The target, an actinomycete AsnC/Lrp transcription regulator ligand-binding domain protein: MVDPAAVGLGFEVLVNVTMEREDSATIGEFETALAAVREVRHAERLFGDPDYLLRVVTADLAGYAVLRDEKLATLPGVQRMTSTIVMKRIVEDRPLPVGPVHGTVRARPRRRQP

The starting antibody Fv: VH: QVQLQQSGADLVRPGASVKLSCTASGFTSTGLNIHWVKQRPEQGLEWIGRIYLKSGNTKYAPKFQDKATLTADTSSNTAYLQLSSLTSEDTAVYYCGRLIEDGSWGQGTTLTVSS VL: DIVMTQSQKLMSTSVGDRVSITCKASQIDGNDVAWYQQKPGQSPKPLIYLDFGRYTGVPDRFTGSGSGTDFTLTINNVQSDDLADYFCLQTAQIPYTFGAGTKLELK

Co-folded model of the target and the binder:
Amino acid sequence: MVDPAAVGLGFEVLVNVTMEREDSATIGEFETALAAVREVRHAERLFGDPDYLLRVVTADLAGYAVLRDEKLATLPGVQRMTSTIVMKRIVEDRPLPVGPVHGTVRARPRRRQP
Amino acid sequence: QVQLQQSGADLVRPGASVKLSCTASGFTSTGLNIHWVKQRPEQGLEWIGRIYLKSGNTKYAPKFQDKATLTADTSSNTAYLQLSSLTSEDTAVYYCGRLIEDGSWGQGTTLTVSS
Amino acid sequence: DIVMTQSQKLMSTSVGDRVSITCKASQIDGNDVAWYQQKPGQSPKPLIYLDFGRYTGVPDRFTGSGSGTDFTLTINNVQSDDLADYFCLQTAQIPYTFGAGTKLELK
């Protein structure tokens, strides 16, 4: 997986989407159209509100504004779309922790204090 | 630099219909969302709806769904706002704009509905 | 509908002051608010988009911020040319909605 920041796509926005209607036709049209938007790196359908969480990457804030207005806001069936700008990534795609069998890695000092 | 030129002021009778225009120029994008906004001194600014010129897709504020019709002519990059069954409540200045992308607004069209 | 409340309808200031104009959304807390300036007889002019971004040509003394449902336009070093009405706009939920405006005038 290419790091988005390394290719000039380091501006990340989390987008919460609430649909006008939740019937199968509306959902199908939205998801089909959403899949074609290349700037959407991840998209998840959620139980409750919001209906979807998207992770979107662009070059900068102005690029997101254009993407939002031209490609995201025009998706079929969207009632509400909130943008949350990612200020800092603290943890990202870390390997899964090994369960209690490897608990010493999490609970025990790795004496690695700076 | 998108520039938006709106049609001139209009004076119309109650019950009539009117069609206001907004022509876009100076853009390099292949598509435009054109928003329409109503302004009255006592009621402030109200978003009517928007149209995506490339596809003709529209969204309306519920308040305006039965009052306003948005259309477009892609060959001339012109958006239209049609207002039907006019009453004195429709007297206002109407703006078109690209409220999000570059924030540009047209110069406004004054509509007066009077008997 | 999301109500955008600008609780101060009129603010008096002096040239050189720092002024903060606020707007509170009845709901939503995303970075989806824009700010516009309007002078009498003119169409609105763009200032800020997505809470923080300045439109092309807007002086850097205009800054925007947002926290929760509270949104602020700050004007540093107010100039006489800044005397105008200021409106917020939420762009998260249809219908998009404006604040009622805050008029900035000289003391």

The site comprised a helical stretch from Leu61 to Lys71, a strand from Gln79 to Ile85, the loop between them, and Glu20. The heavy chain (HC) lay mainly against Asp69 and the loop, while the light chain (LC) paired with the strand backbone and covered the helix around Ala65. Numbering is sequential along each chain, and residues without HC or LC are the target's. All structures and binding outcomes here were computed, and none was measured. Each step was compared with the best design so far, the reference.

The first step changed HC Ile100 to Trp, LC Asp32 to Asn, LC Gly53 to Lys and LC Thr91 to Val, and was predicted to impair binding severely. LC Asp32 had formed a salt bridge with Arg68 and hydrogen bonds with Ser83, so losing its charge was a plausible cause. However, the complex could not be modelled reliably, and no single edit could be blamed.

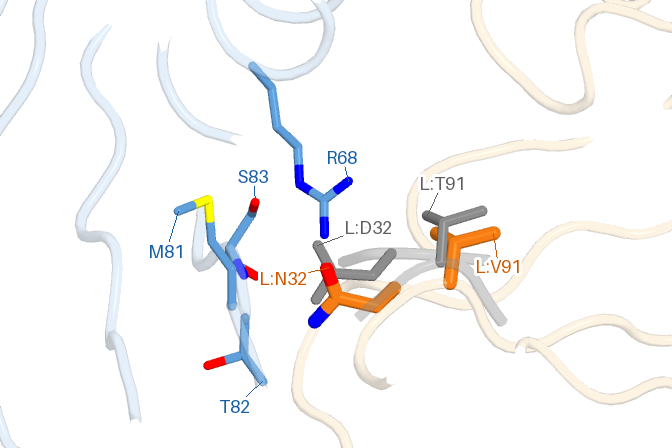
LC Asp32 to Asn and LC Thr91 to Val near Arg68 and Ser83, with old side chains gray, new ones orange and target residues blue. Only one of the repeated predictions is pictured each time, with dashes for its possible hydrogen bonds; the text counts only contacts that most of the models share.

LC Asn31 to His, in CDR-L1, left predicted binding about the same. Histidine kept the backbone pairing with Ser83 and the contacts with Ile85, and added packing against Thr84 without evident benefit.

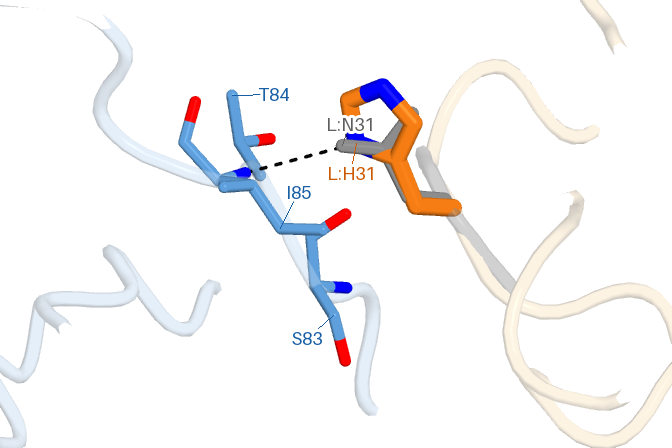
LC Asn31 to His beside Ser83, Thr84 and Ile85.

With HC Glu101 to Gln and LC Ile94 to Glu, the modelled interface neither improved nor deteriorated. The CDR-H3 glutamine removed a negative charge beside Asp69 and Glu70 and hydrogen-bonded to the latter, but LC Glu94 lost the backbone bond to Gln79. The effects may have cancelled.

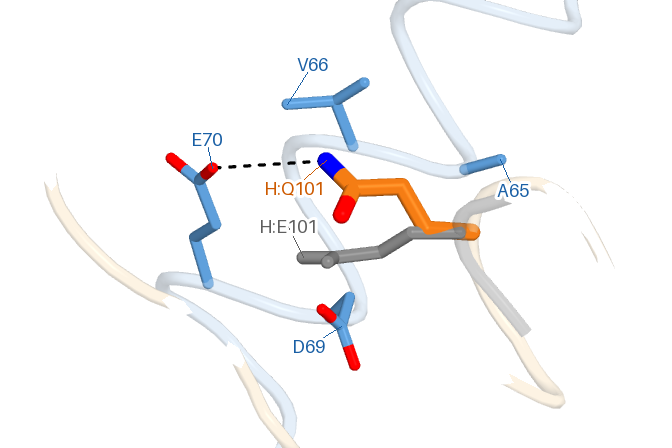
HC Glu101 to Gln beside Val66, Asp69 and Glu70.

LC Gln93 to Asp, in CDR-L3, was favored by the calculation and became the reference. Glutamine had simply rested against Arg80. Aspartate kept that contact and added a salt bridge to it and a hydrogen bond to Gln79, suggesting that this part of the strand suited an acidic partner.

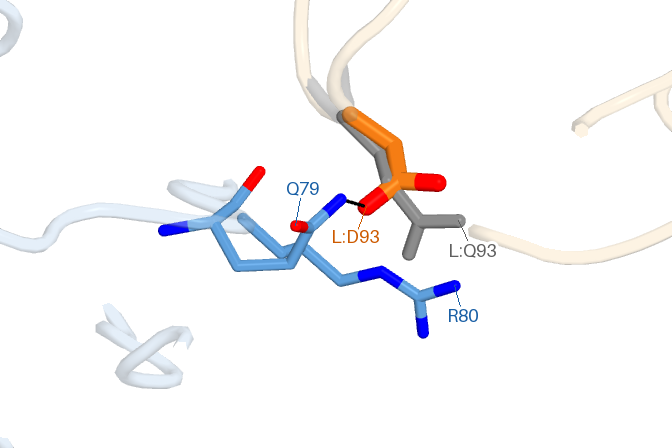
LC Gln93 to Asp beside Gln79 and Arg80.

The modelled interface deteriorated with HC Glu101 to Arg, LC Leu50 to Phe, LC Gly53 to Pro and LC Tyr96 to Ile. The new contacts did not explain this: the arginine formed salt bridges with Asp69 and Glu70, the phenylalanine reached Ser83, and the proline met Leu61. Packing was lost elsewhere, though, at Ala62, Asp69 and Arg80, so the edits together may have disturbed the fit.

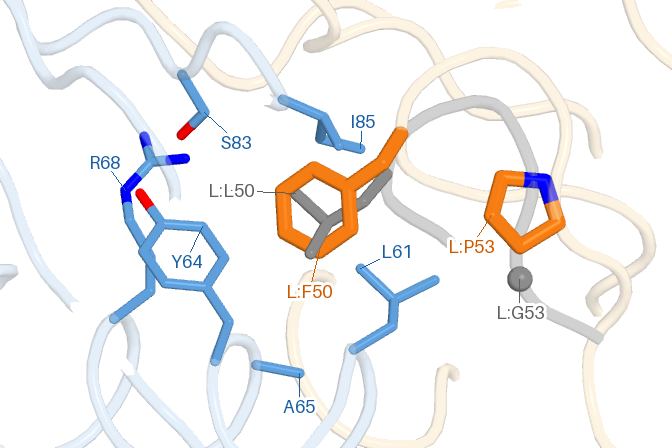
LC Leu50 to Phe and LC Gly53 to Pro near Leu61, Tyr64, Ala65 and Ser83.

The calculation was indifferent to LC Asp29 to Asn. This CDR-L1 aspartate had no lasting contact, and asparagine only grazed Thr82. Nearby, LC Ile28 traded packing against Arg80 for a backbone hydrogen bond, and LC Asp93 lost its salt bridge, a caution against reading too much into one modelled contact.

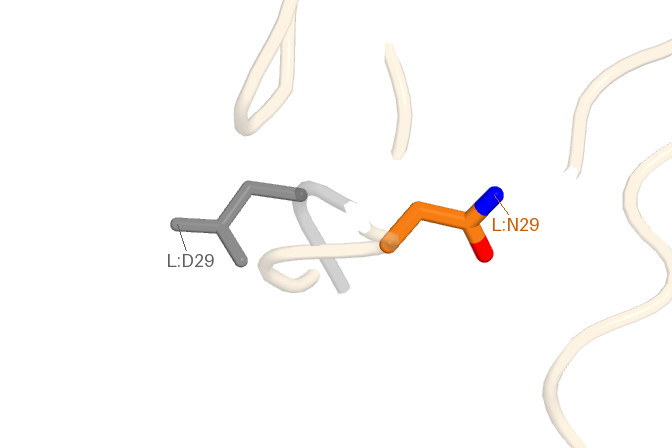
LC Asp29 to Asn, with no target residue near enough to be drawn.

The next step combined HC Gly31 to Arg, HC Asn57 to Gln, HC Ile100 to Leu and LC Phe52 to Ser. It was predicted to improve binding, and all four edits were carried forward. The CDR-H1 arginine packed against Glu70, and the longer CDR-H2 amide reached the backbone of Thr74 with a hydrogen bond. Leucine kept the contact with Asp69, while serine gave up packing against Ile85. LC Leu50 and LC Thr91 also gained contacts with Arg68, although some packing elsewhere was lost. The credit could not be divided.

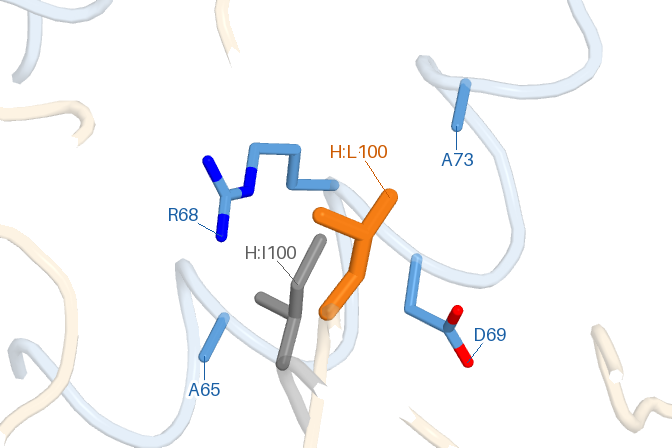
HC Ile100 to Leu near Ala65, Arg68, Asp69 and Ala73.

LC Ser52 to Lys with LC Ile94 to Trp produced no clear change in predicted binding. Lysine, like serine, only brushed Leu61. Tryptophan preserved the backbone bonds to Gln79, packed against it and hydrogen-bonded to the Val78 backbone, yet the pair brought no net gain.

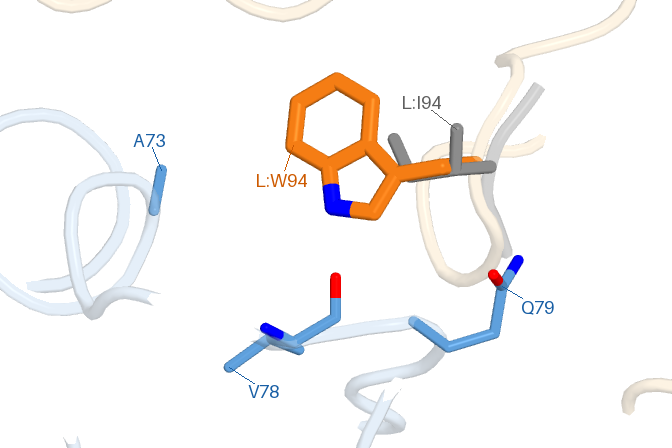
LC Ile94 to Trp near Ala73, Val78 and Gln79.

The modelled interface improved with HC Glu101 to Ser and LC Gln27 to Glu, giving a new reference. Serine still touched Asp69, though no longer Val66, and removed the like charge beside Asp69 and Glu70. In CDR-L1, glutamate turned a hydrogen bond with Arg80 into a salt bridge. Both changes made electrostatic sense, but neither was tested alone.

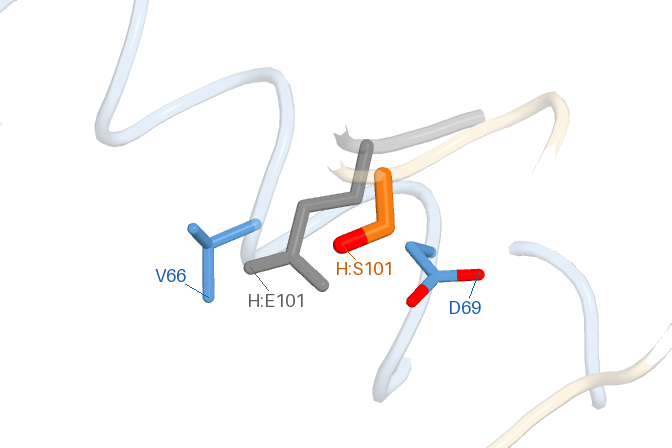
HC Glu101 to Ser beside Val66 and Asp69.

LC Tyr49 to Val with LC Asp93 to Gln was disfavored by the calculation. The framework tyrosine had covered Leu61, Ala62 and Ala65, a nonpolar patch that valine was probably too short to reach. Glutamine hydrogen-bonded to Arg80 but surrendered the salt bridge and the bond to Gln79. LC Ile94 also lost its backbone pairing, and new HC contacts with Arg68 and Asp69 evidently did not compensate.

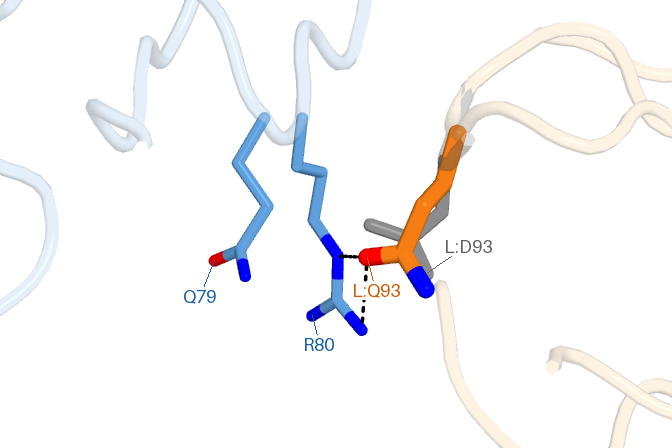
LC Asp93 to Gln beside Gln79 and Arg80.

HC Gln57 to Val, HC Leu100 to Glu, LC Asn31 to Tyr and LC Asp32 to Tyr were together predicted to impair binding greatly. Valine lost Thr74, and glutamate gained a salt bridge with Arg68 at the price of sitting near Asp69. LC Tyr31 dropped the hydrogen bond to the Ile85 backbone. LC Tyr32 retained none of the aspartate's contacts with Arg68, Thr82 and Ser83, perhaps the costliest of these losses.

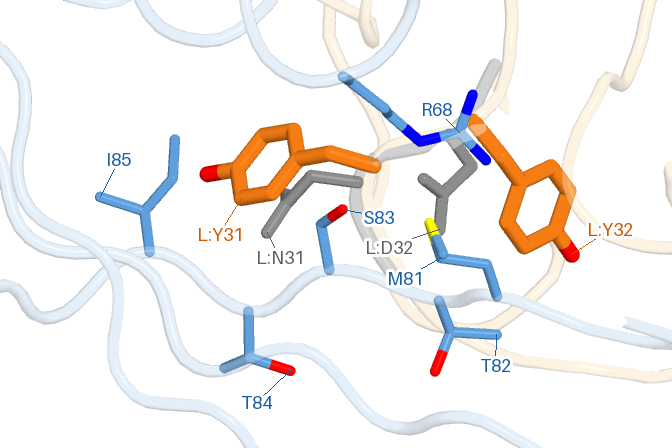
LC Asp32 to Tyr and LC Asn31 to Tyr near Arg68, Thr82, Ser83 and Ile85.

After LC Asn31 to Trp and LC Thr91 to Gln, the modelled interface deteriorated. Tryptophan packed against Ser83 and Ile85 but lacked the hydrogen bond to the Ile85 backbone that asparagine and histidine had both made. The CDR-L3 glutamine bonded to Arg68 through its backbone, where threonine had used its side chain. LC Leu50 lost its packing against Arg68, and LC Ala92 against Thr82.

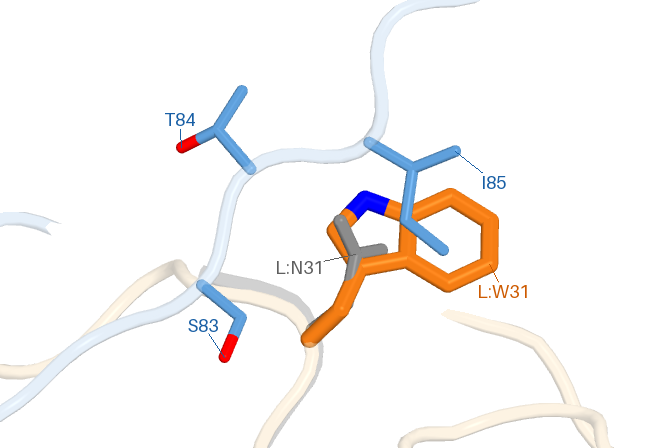
LC Asn31 to Trp beside Ser83, Thr84 and Ile85.

HC Tyr52 to Phe, in CDR-H2, was neither favored nor disfavored. Both rings packed against Thr74, so the hydroxyl appeared dispensable.

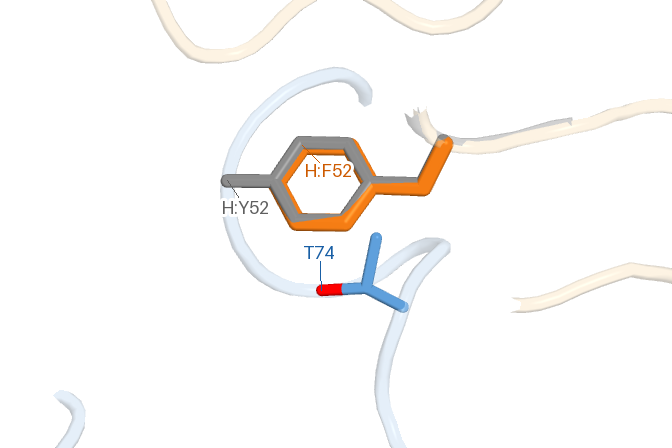
HC Tyr52 to Phe beside Thr74.

The calculation strongly disfavored HC Ser29 to Tyr, HC Arg50 to Lys, LC Glu27 to Lys and LC Asp93 to Gly. The two HC positions kept their hydrogen bonds to Glu70 and the Ala73 backbone. Arg80, by contrast, lost both salt bridges and now faced a lysine, which seemed the likeliest explanation.

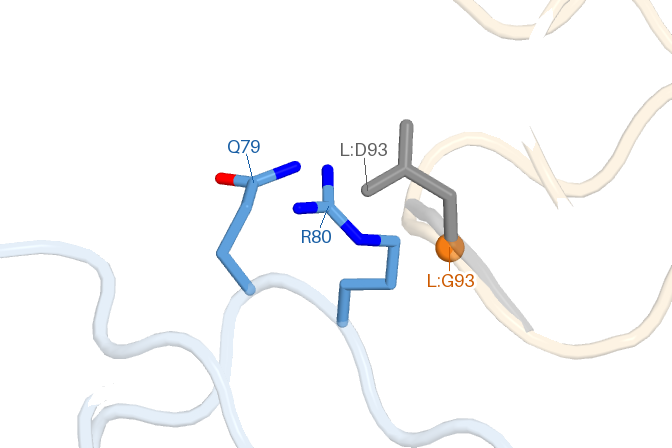
LC Asp93 to Gly beside Gln79 and Arg80.

HC Arg50 to Gly with LC Ala92 to Asp made the modelled interface deteriorate sharply. The aspartate kept the backbone pairing with Met81 and added a hydrogen bond to Thr82. Glycine, however, could not bond to Ala73, while HC Asn33 lost its bond to the Asp69 backbone and HC Lys59 its salt bridge with Glu20. The arginine may have organized this side of the interface, although a cost from the new aspartate could not be excluded.

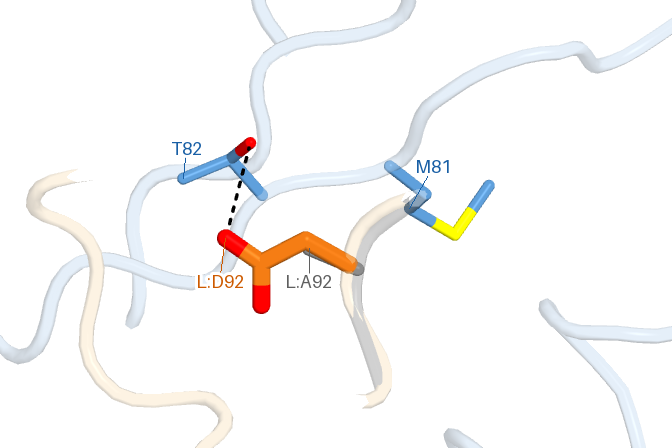
LC Ala92 to Asp beside Met81 and Thr82.

The best design overall carried HC Arg31, HC Gln57, HC Leu100, HC Ser101, LC Glu27, LC Ser52 and LC Asp93. It was predicted to bind far better than the start, with a confidently modelled interface.

Its sequence: VH: QVQLQQSGADLVRPGASVKLSCTASGFTSTRLNIHWVKQRPEQGLEWIGRIYLKSGQTKYAPKFQDKATLTADTSSNTAYLQLSSLTSEDTAVYYCGRLLSDGSWGQGTTLTVSS VL: DIVMTQSQKLMSTSVGDRVSITCKASEIDGNDVAWYQQKPGQSPKPLIYLDSGRYTGVPDRFTGSGSGTDFTLTINNVQSDDLADYFCLQTADIPYTFGAGTKLELK

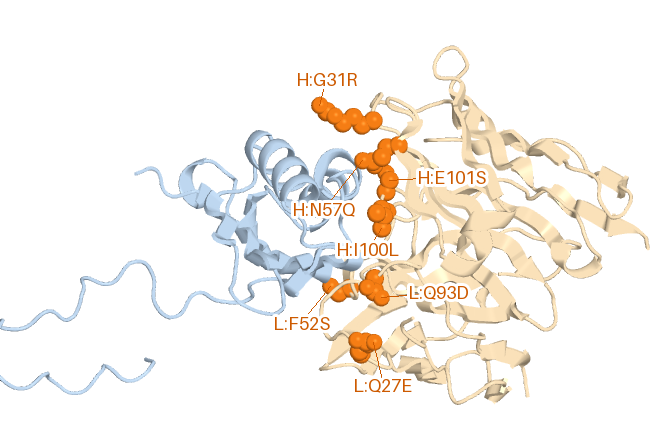
The final complex, with the target pale blue, the binder pale orange and side chains that differ from the start as orange spheres.

The predictions favored acidic partners for the target's arginines: LC Asp93 and LC Glu27 at Arg80, and LC Asp32 at Arg68. Of these, only LC Asp93 was tested alone. Along the strand, the preferred designs kept backbone pairing through LC positions 31, 92 and 94, with asparagine or histidine at LC 31 also bonding to Ile85. Over the helix they kept the broad nonpolar cover of LC Tyr49 and LC Leu50.

Near Asp69 and Glu70, the favored combination included nonpolar HC Leu100, small neutral HC Ser101 and long basic HC Arg31. The loop was held by hydrogen bonds from HC Arg50 and HC Gln57 and by an aromatic ring at HC 52. The disfavored designs, all with several edits, argued against replacing LC Asp32, putting positive charge beside Arg80, or truncating HC Arg50 or LC Tyr49. Extra contacts from larger side chains were not, by themselves, enough to improve predicted binding.